Study Questions: A Nanobody Against a YCII-Related Domain-Containing Protein

Target, a YCII-related domain-containing protein, numbered sequentially: MSGGSDRTRLYVRFAESDPAAAAQRAAQIEAHKAHLRNGEAMAEGFKILVSGPMSAVADGPSAALIIAQARSIEDVIAFSDADPFVIHGVYNRIHILSWTPTLSTISGLEPG
Starting nanobody, also numbered sequentially rather than by an antibody scheme: DVQLQASGGGSVQAGGSLRLSCVASQNISSFIGVGWYRQVPGSQRERVALINKDGIEYAGSVEGRFTISRDNAKNSIYLQMNNLKPEDSAVYYCRAQRNIAYWGQGTQVTVSS

Co-folded model of the target and the binder:
Amino acid sequence: MSGGSDRTRLYVRFAESDPAAAAQRAAQIEAHKAHLRNGEAMAEGFKILVSGPMSAVADGPSAALIIAQARSIEDVIAFSDADPFVIHGVYNRIHILSWTPTLSTISGLEPG
Amino acid sequence: DVQLQASGGGSVQAGGSLRLSCVASQNISSFIGVGWYRQVPGSQRERVALINKDGIEYAGSVEGRFTISRDNAKNSIYLQMNNLKPEDSAVYYCRAQRNIAYWGQGTQVTVSS
């Protein structure tokens, strides 16, 4: 009957930092970490698999990467919209993309 | 795409007041956050005020003097600036956040001592 909604897939959230938001980042870092730790409460099948900051190369903005398992992109968008870093203006640009890995040597990280 | 039009800047004496306005081309209630930023040439842009689902935040340097508000019916964001100081002189930009931060074109505020 209902298809697709029971199956999880992998998604990437790539978020480019506002270089002027250091104070906002400092103020929200603990709430942000808590949001990541509680990600499974967002929706059934939702799980943060990898999260971490990314340093700028040359003059580009720094960023952060999240790899998530979710049943839909809408669940990832809702998670991102509730992220204290998003709410408090730490990021200038957020990309959410479906991801199909073709090679992985990371134990436990598998295409859904 | 979202267009933001900022206005209301000008020149005033220290201690004066100005009210900035920002009109959005789309319904502002759909954004995660809306706010005002300012930039002096050669310096990094700084956040002045933000409205989001958690409430309202102000930079410490403007708290008690500036008030951000919004009018969803008019798709507008306002910044009431009271007791202006020369260090408040800057170009002021409105910002609205969804997956992308959209920025207004800026409006100049100049406060003379």
């Amino acid at each position: 009957m209902s298809g697709g909604s029971d199956r999880t897939r992998l998604y990437v959230r790539f978020a480019e930092s506002d270089p002027a938001a250091a104070a906002q980042r400092a103020a929200q870092i603990e709430a942000h970490k808590a949001h990541l730790r509680n990600g499974e409460a967002m929706a059934e099948g939702f799980k943060i698999l990898v999260s971490g900051p990314m340093s700028a190369v040359a003059d580009g903005p720094s960023a952060a990467l999240i790899i998530a398992q979710a049943r839909s992109i809408e669940d990832v968008i809702a998670f991102s919209d509730a992220d204290p870093f998003v709410i408090h203006g730490v990021y200038n640009r957020i990309h959410i993309l479906s991801w199909t890995p073709t090679l992985s040597t990371i134990s436990g990280l598998e295409p859904g | 795409d979202v267009q933001l039009q900022a206005s209301g800047g000008g020149s005033v004496q220290a201690g004066g007041s100005l009210r900035l306005s920002c009109v959005a081309s789309q319904n502002i209630s759909s954004f995660i956050g809306v706010g005002w930023y300012r930039q002096v040439p050669g310096s990094q842009r700084e956040r002045v005020a933000l409205i989001n689902k958690d409430g309202i935040e102000y930079a410490g340097s403007v708290e008690g003097r500036f008030t951000i508000s919004r009018d969803n019916a008019k798709n507008s964001i306002y910044l009431q600036m009271n007791n202006l100081k020369p260090e408040d002189s800057a170009v002021y930009y409105c910002r609205a956040q969804r997956n992308i931060a959209y920025w207004g074109q800026g409006t100049q505020v100049t406060v003379s001592s």

Nobody has measured binding here; the structures and the effects described are both the output of a structure prediction model.

Step 1. In the starting nanobody, the first baseline, Arg95 lies in CDR3. What happens with p.Arg95Lys, which keeps the positive charge but changes the side chain's shape?
Result: The substitution is predicted to impair binding, so the baseline is unchanged. The binder's Arg95 side chain hydrogen-bonds to the backbone of the target's Tyr91, whereas the model cannot place Lys95 reliably. Positive charge alone is probably not enough here.

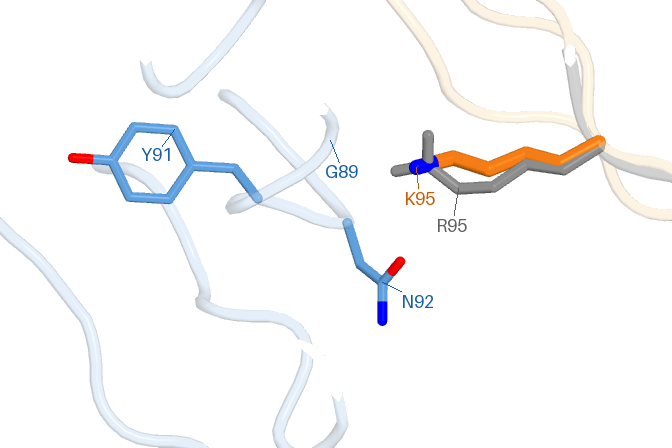
p.Arg95Lys laid onto the earlier design's pose, with the old side chain gray, the new one orange and target residues Gly89, Tyr91 and Asn92 blue. Throughout, dashed lines are the polar contacts of just the one model drawn; the text goes by what most predictions agree on, which may be fewer bonds.

Step 2. Against the same baseline, how does p.Arg95Tyr fare, replacing a long charged side chain with an aromatic one?
Result: The variant ranks lower in the predictions, and Arg95 stays. The arginine's hydrogen bond to the backbone of target Tyr91 has no dependable replacement, as the pose around Tyr95 is uncertain. An aromatic ring with a hydroxyl group seems a poor stand-in for arginine's charged, strongly polar group.

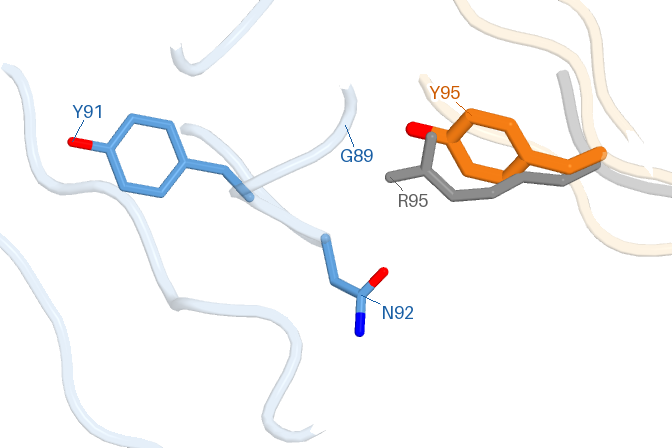
p.Arg95Tyr laid onto the earlier design's pose, with target residues Gly89, Tyr91 and Asn92.

Step 3. Can a purely nonpolar side chain serve at this CDR3 position, as in p.Arg95Ile?
Result: Predicted affinity decreases, and the baseline again keeps Arg95. Isoleucine's side chain cannot hydrogen-bond, so it cannot reproduce arginine's bond to the backbone of target Tyr91. That loss is a likely reason, though the model offers no trustworthy position for Ile95 itself.

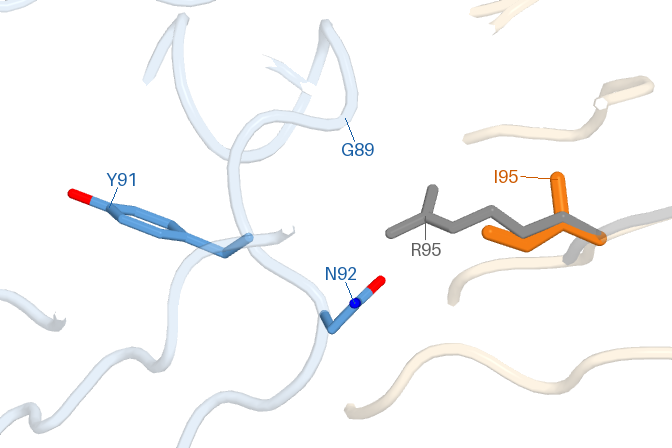
p.Arg95Ile laid onto the earlier design's pose, with target residues Gly89, Tyr91 and Asn92.

Step 4. Ala101, near the end of CDR3, has a very small side chain. What does the bulkier p.Ala101Val do?
Result: It is expected to be a weaker binder and is not carried forward. In the baseline, Ala101 shares a backbone-to-backbone hydrogen bond with target Asn92 and rests against that residue. No confident contacts can be assigned to Val101; its added bulk may be unwelcome so close to the target.

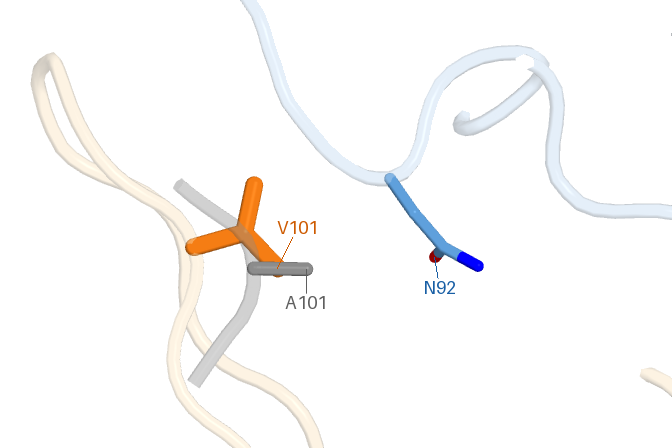
p.Ala101Val laid onto the earlier design's pose, with target residue Asn92.

Step 5. Would p.Ala101Ser, a smaller change that adds a hydroxyl group, suit the same site?
Result: This substitution is also predicted to impair binding, leaving Ala101 in the baseline. Alanine's backbone bond and close contact with target Asn92 are not replaced by any confidently modelled contact from Ser101. Serine is only slightly larger, so its added polarity may matter, but the contacts do not settle the point.

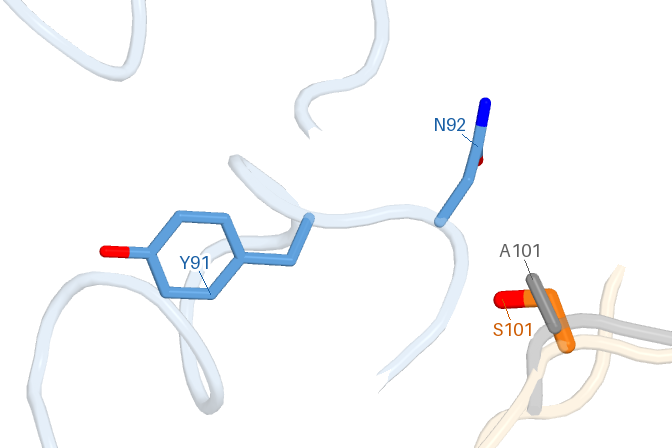
p.Ala101Ser laid onto the earlier design's pose, with target residues Tyr91 and Asn92.

Step 6. Glu57 is an acidic residue in CDR2. What follows from p.Glu57Ile, which exchanges its charge for a nonpolar side chain?
Result: The variant is expected to be a weaker binder, and the baseline retains Glu57. The glutamate hydrogen-bonds to the target's His88; isoleucine's side chain cannot, which plausibly accounts for the drop. Where Ile57 would settle is unclear from the model.

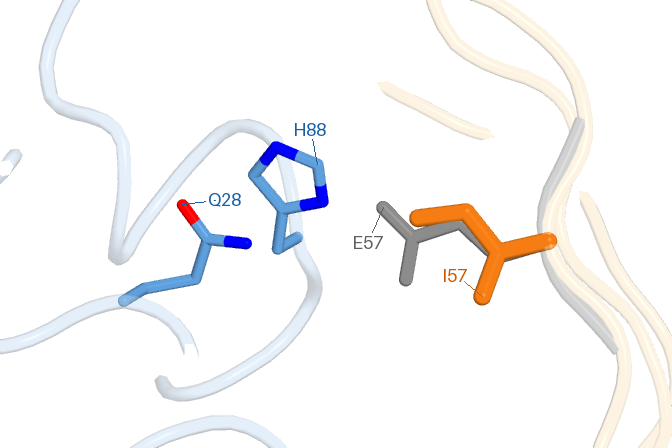
p.Glu57Ile laid onto the earlier design's pose, with target residues Gln28 and His88.

Step 7. If the replacement is polar instead, as in p.Glu57His, does the outcome differ?
Result: It ranks lower than the baseline in the predictions, and so is set aside. Histidine can hydrogen-bond, yet no confident partner appears for His57 in place of glutamate's bond to target His88. Losing the negative charge beside that histidine is a possible cause.

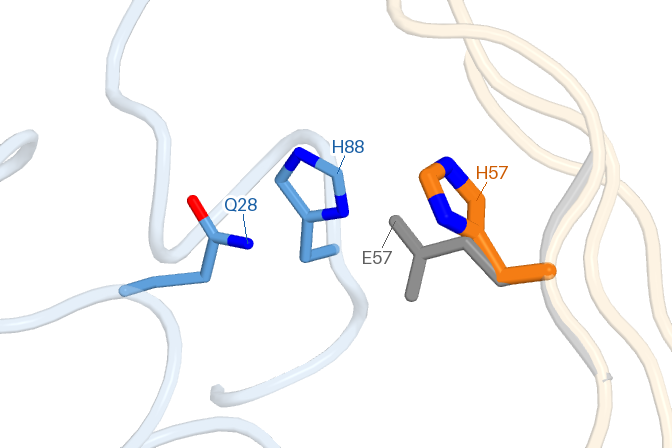
p.Glu57His laid onto the earlier design's pose, with target residues Gln28 and His88.

Step 8. Ile100, in CDR3, lies against the target's Arg93. What does trimming it slightly with p.Ile100Val do?
Result: Predicted affinity is about the same, and the baseline keeps Ile100. Val100 still packs against target Arg93, so the listed contact survives. Both side chains are nonpolar and similar in size, which fits the lack of change.

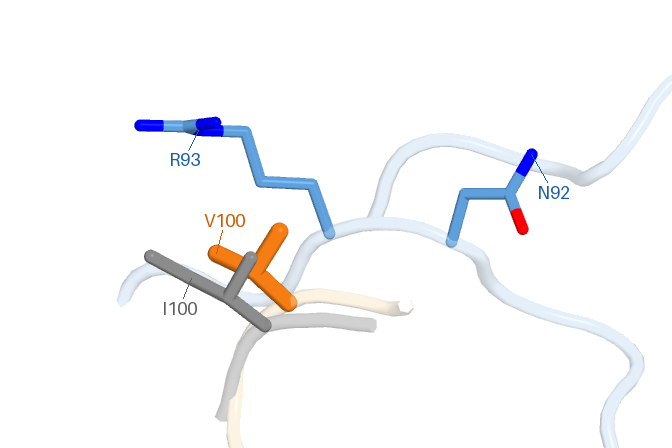
p.Ile100Val, with target residues Asn92 and Arg93.

Step 9. Leu50 sits in CDR2. How does p.Leu50Ile, a swap between nonpolar side chains of equal size but different branching, compare with the baseline?
Result: The substitution is predicted to impair binding, and Leu50 remains. Leucine packs against target His88, while the model is unsure how Ile50 would sit. Size and polarity barely differ, so the contacts do not explain the result; side-chain shape is only a possibility.

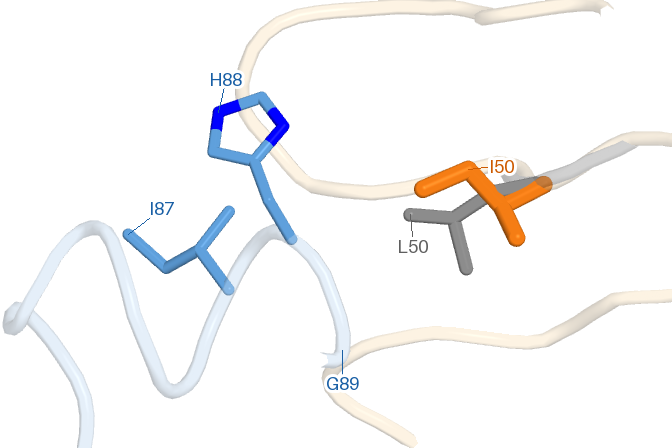
p.Leu50Ile laid onto the earlier design's pose, with target residues Ile87, His88 and Gly89.

Step 10. In CDR1, Ile32 meets target residues Asp81, Val86 and Ile87. What does the polar replacement p.Ile32Asn do there?
Result: It is expected to be a weaker binder, so the baseline does not change. Isoleucine packs against all three target residues, two of them nonpolar, and no secure contacts are modelled for Asn32. A polar amide is probably a poor match for Val86 and Ile87.

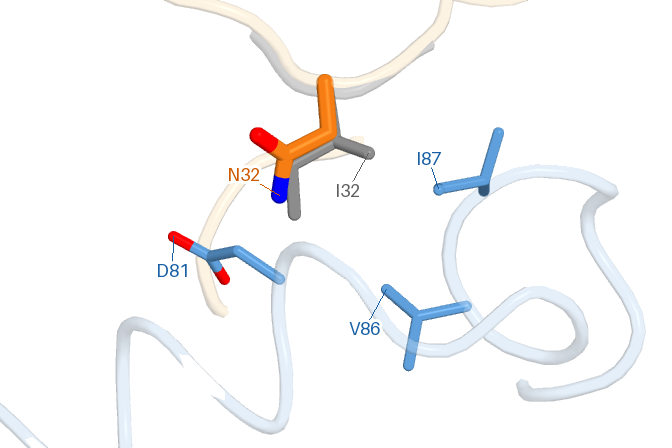
p.Ile32Asn laid onto the earlier design's pose, with target residues Asp81, Val86 and Ile87.

Step 11. Asp54 is another acidic CDR2 residue. Can p.Asp54Thr, polar but uncharged, take its place?
Result: The variant ranks lower in the predictions, and Asp54 is kept. Aspartate hydrogen-bonds to target His88, but the prediction for Thr54 is too uncertain to show an equivalent. Threonine can still hydrogen-bond, so the missing negative charge may be the more important difference.

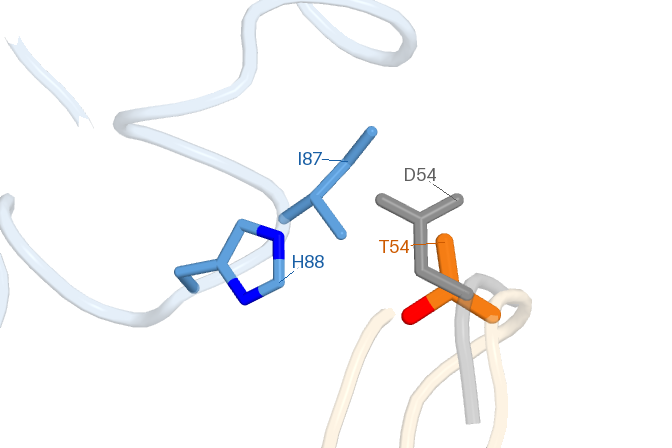
p.Asp54Thr, with target residues Ile87 and His88.

Step 12. Back at CDR3 position 100, what does p.Ile100Leu do, keeping size and nonpolar character but moving the branch point?
Result: Predicted affinity decreases, and Ile100 stays in the baseline. The isoleucine's packing against target Arg93 has no confident counterpart from Leu100. Leucine is as large and as nonpolar as isoleucine, so the contacts leave the drop unexplained.

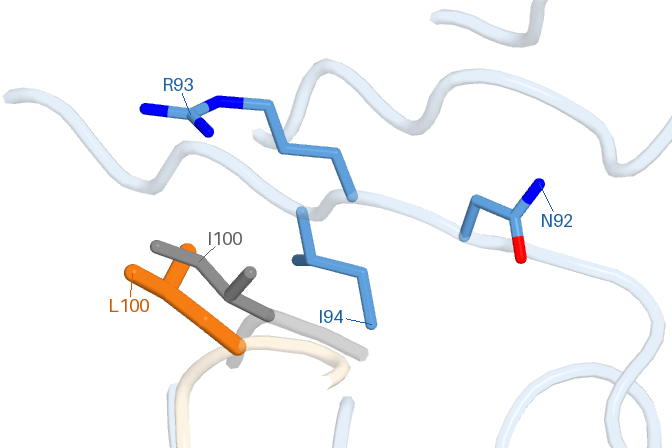
p.Ile100Leu laid onto the earlier design's pose, with target residues Asn92, Arg93 and Ile94.

Step 13. Asn99, next door in CDR3, shares a backbone-to-backbone hydrogen bond with target Ile94. What does a large aromatic side chain do here, in p.Asn99Tyr?
Result: The substitution is predicted to improve binding by a large margin, and it becomes the new baseline. Tyr99 keeps the backbone bond and adds packing against target Ile94, a sensible match between an aromatic ring and a nonpolar side chain. Elsewhere, the binder's Gln97 gains a hydrogen bond to the backbone of target Tyr91 and its Arg98 a salt bridge with target Asp81, while Ile32 loses its packing on target Ile87. How much each shift contributes cannot be separated.

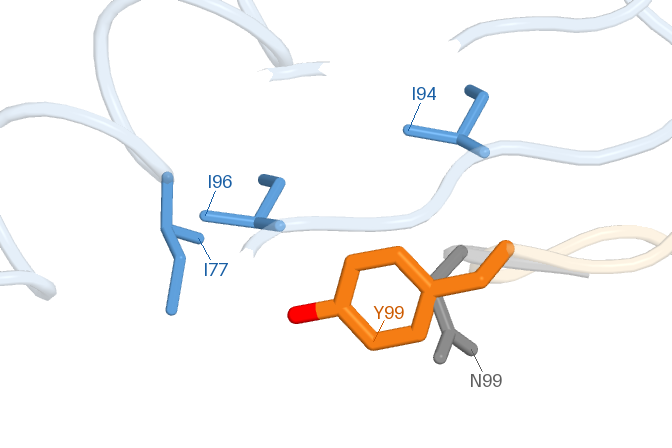
p.Asn99Tyr, with target residues Ile77, Ile94 and Ile96.

Step 14. With Tyr99 now in the baseline, what does p.Ile100Thr do, making the neighbouring side chain smaller and more polar?
Result: It is expected to be a stronger binder, and Thr100 joins Tyr99 in the baseline. Isoleucine packs against target Arg93, but Thr100 makes only marginal contact with target Asn92 and Arg93. The gain therefore does not come from more contact at this position; a small polar side chain may simply be more at ease beside these polar target residues.

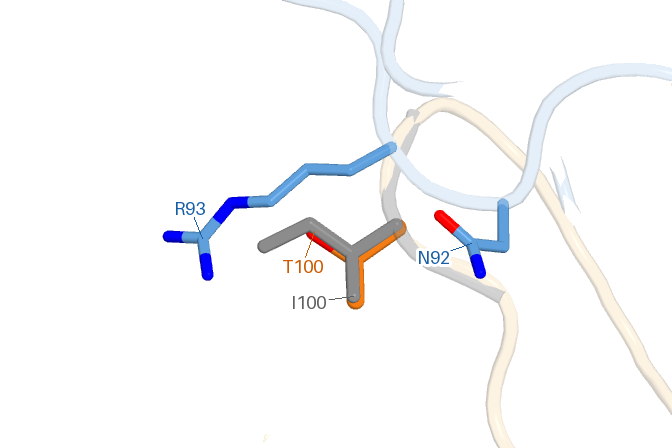
p.Ile100Thr, with target residues Asn92 and Arg93.

Step 15. In this baseline, CDR1 residue Ile32 packs against target Asp81 and Val86. What does p.Ile32His do, introducing an aromatic but polar ring?
Result: The variant is predicted to impair binding severely, and Ile32 is retained. Neither of isoleucine's contacts is confidently replaced, for the model finds no settled arrangement for His32. Exchanging a nonpolar side chain for a polar one beside Val86 is a likely problem, and Asp81 nearby does not appear to compensate.

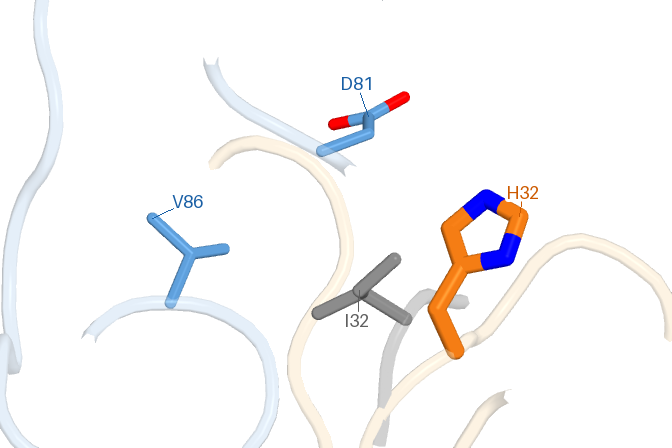
p.Ile32His laid onto the earlier design's pose, with target residues Asp81 and Val86.

Step 16. Gly33, also in CDR1, has no side chain and no steady contact with the target. What does p.Gly33Ile do?
Result: Predicted affinity increases, and the baseline now carries Ile33, Tyr99 and Thr100. Where glycine offers nothing, Ile33 packs against target Ile87, a natural pairing of nonpolar side chains. Other binder residues gain contacts too: Gln44 hydrogen-bonds to the backbone of target Pro19, Lys53 packs against target Ala82, and Arg95 hydrogen-bonds to the backbone of target Gly89.

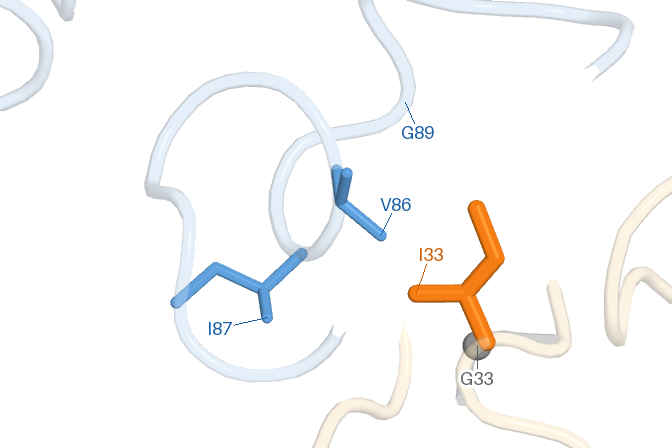
p.Gly33Ile, with target residues Val86, Ile87 and Gly89.

Step 17. Does p.Glu57Ile, the CDR2 substitution from step 6, behave the same way in this altered baseline?
Result: This time it ranks level with the baseline in the predictions, and Glu57 is kept. Glutamate's hydrogen bond to target His88 gives way to packing by Ile57 against the same residue. One kind of contact may roughly offset the other, so the cost of this substitution appears to depend on the rest of the binder.

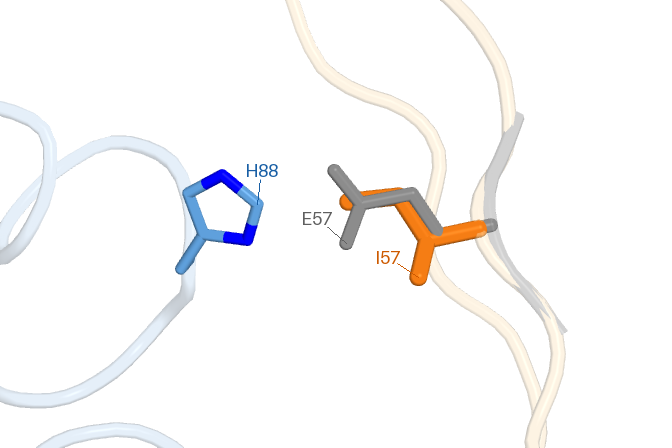
p.Glu57Ile, with target residue His88.

The overall best design is the baseline left after step 16: p.Gly33Ile + p.Asn99Tyr + p.Ile100Thr. It is predicted to bind far better than the starting nanobody.
Final nanobody: DVQLQASGGGSVQAGGSLRLSCVASQNISSFIIVGWYRQVPGSQRERVALINKDGIEYAGSVEGRFTISRDNAKNSIYLQMNNLKPEDSAVYYCRAQRYTAYWGQGTQVTVSS

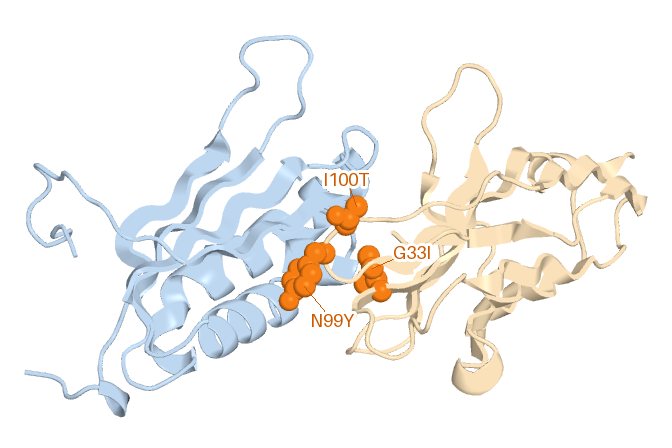
The whole final complex, with the target pale blue, the binder pale orange and the side chains that differ from the start shown as orange spheres.

What does this target want from a binder? The predictions favor a CDR3 that runs along target residues Gly89 to Ile94. At position 99, a large aromatic side chain is favored over asparagine, since it can cover Ile94 while the backbone bond remains. Position 95 favors arginine; lysine, tyrosine and isoleucine all rank lower. Position 101 favors alanine over both valine and serine. At position 100, threonine is preferred to isoleucine once Tyr99 is present, valine matches isoleucine in the original binder, and leucine is best avoided.

In CDR1, nonpolar side chains at positions 32 and 33 suit the patch around target Ile87, and asparagine or histidine at position 32 is disfavored. In CDR2, leucine is preferred to isoleucine at position 50. An acidic residue at position 57 can engage target His88, though isoleucine becomes an equal choice in the improved binder. Aspartate is preferred to threonine at position 54, but this was tried only in the starting binder, and Asp54's contact with His88 is not among the final design's confident ones. Arg45, in the framework, forms a salt bridge with target Asp18 and Asn52 hydrogen-bonds to the backbone of target Ile87; neither was varied, so keeping them is a cautious choice rather than a tested one.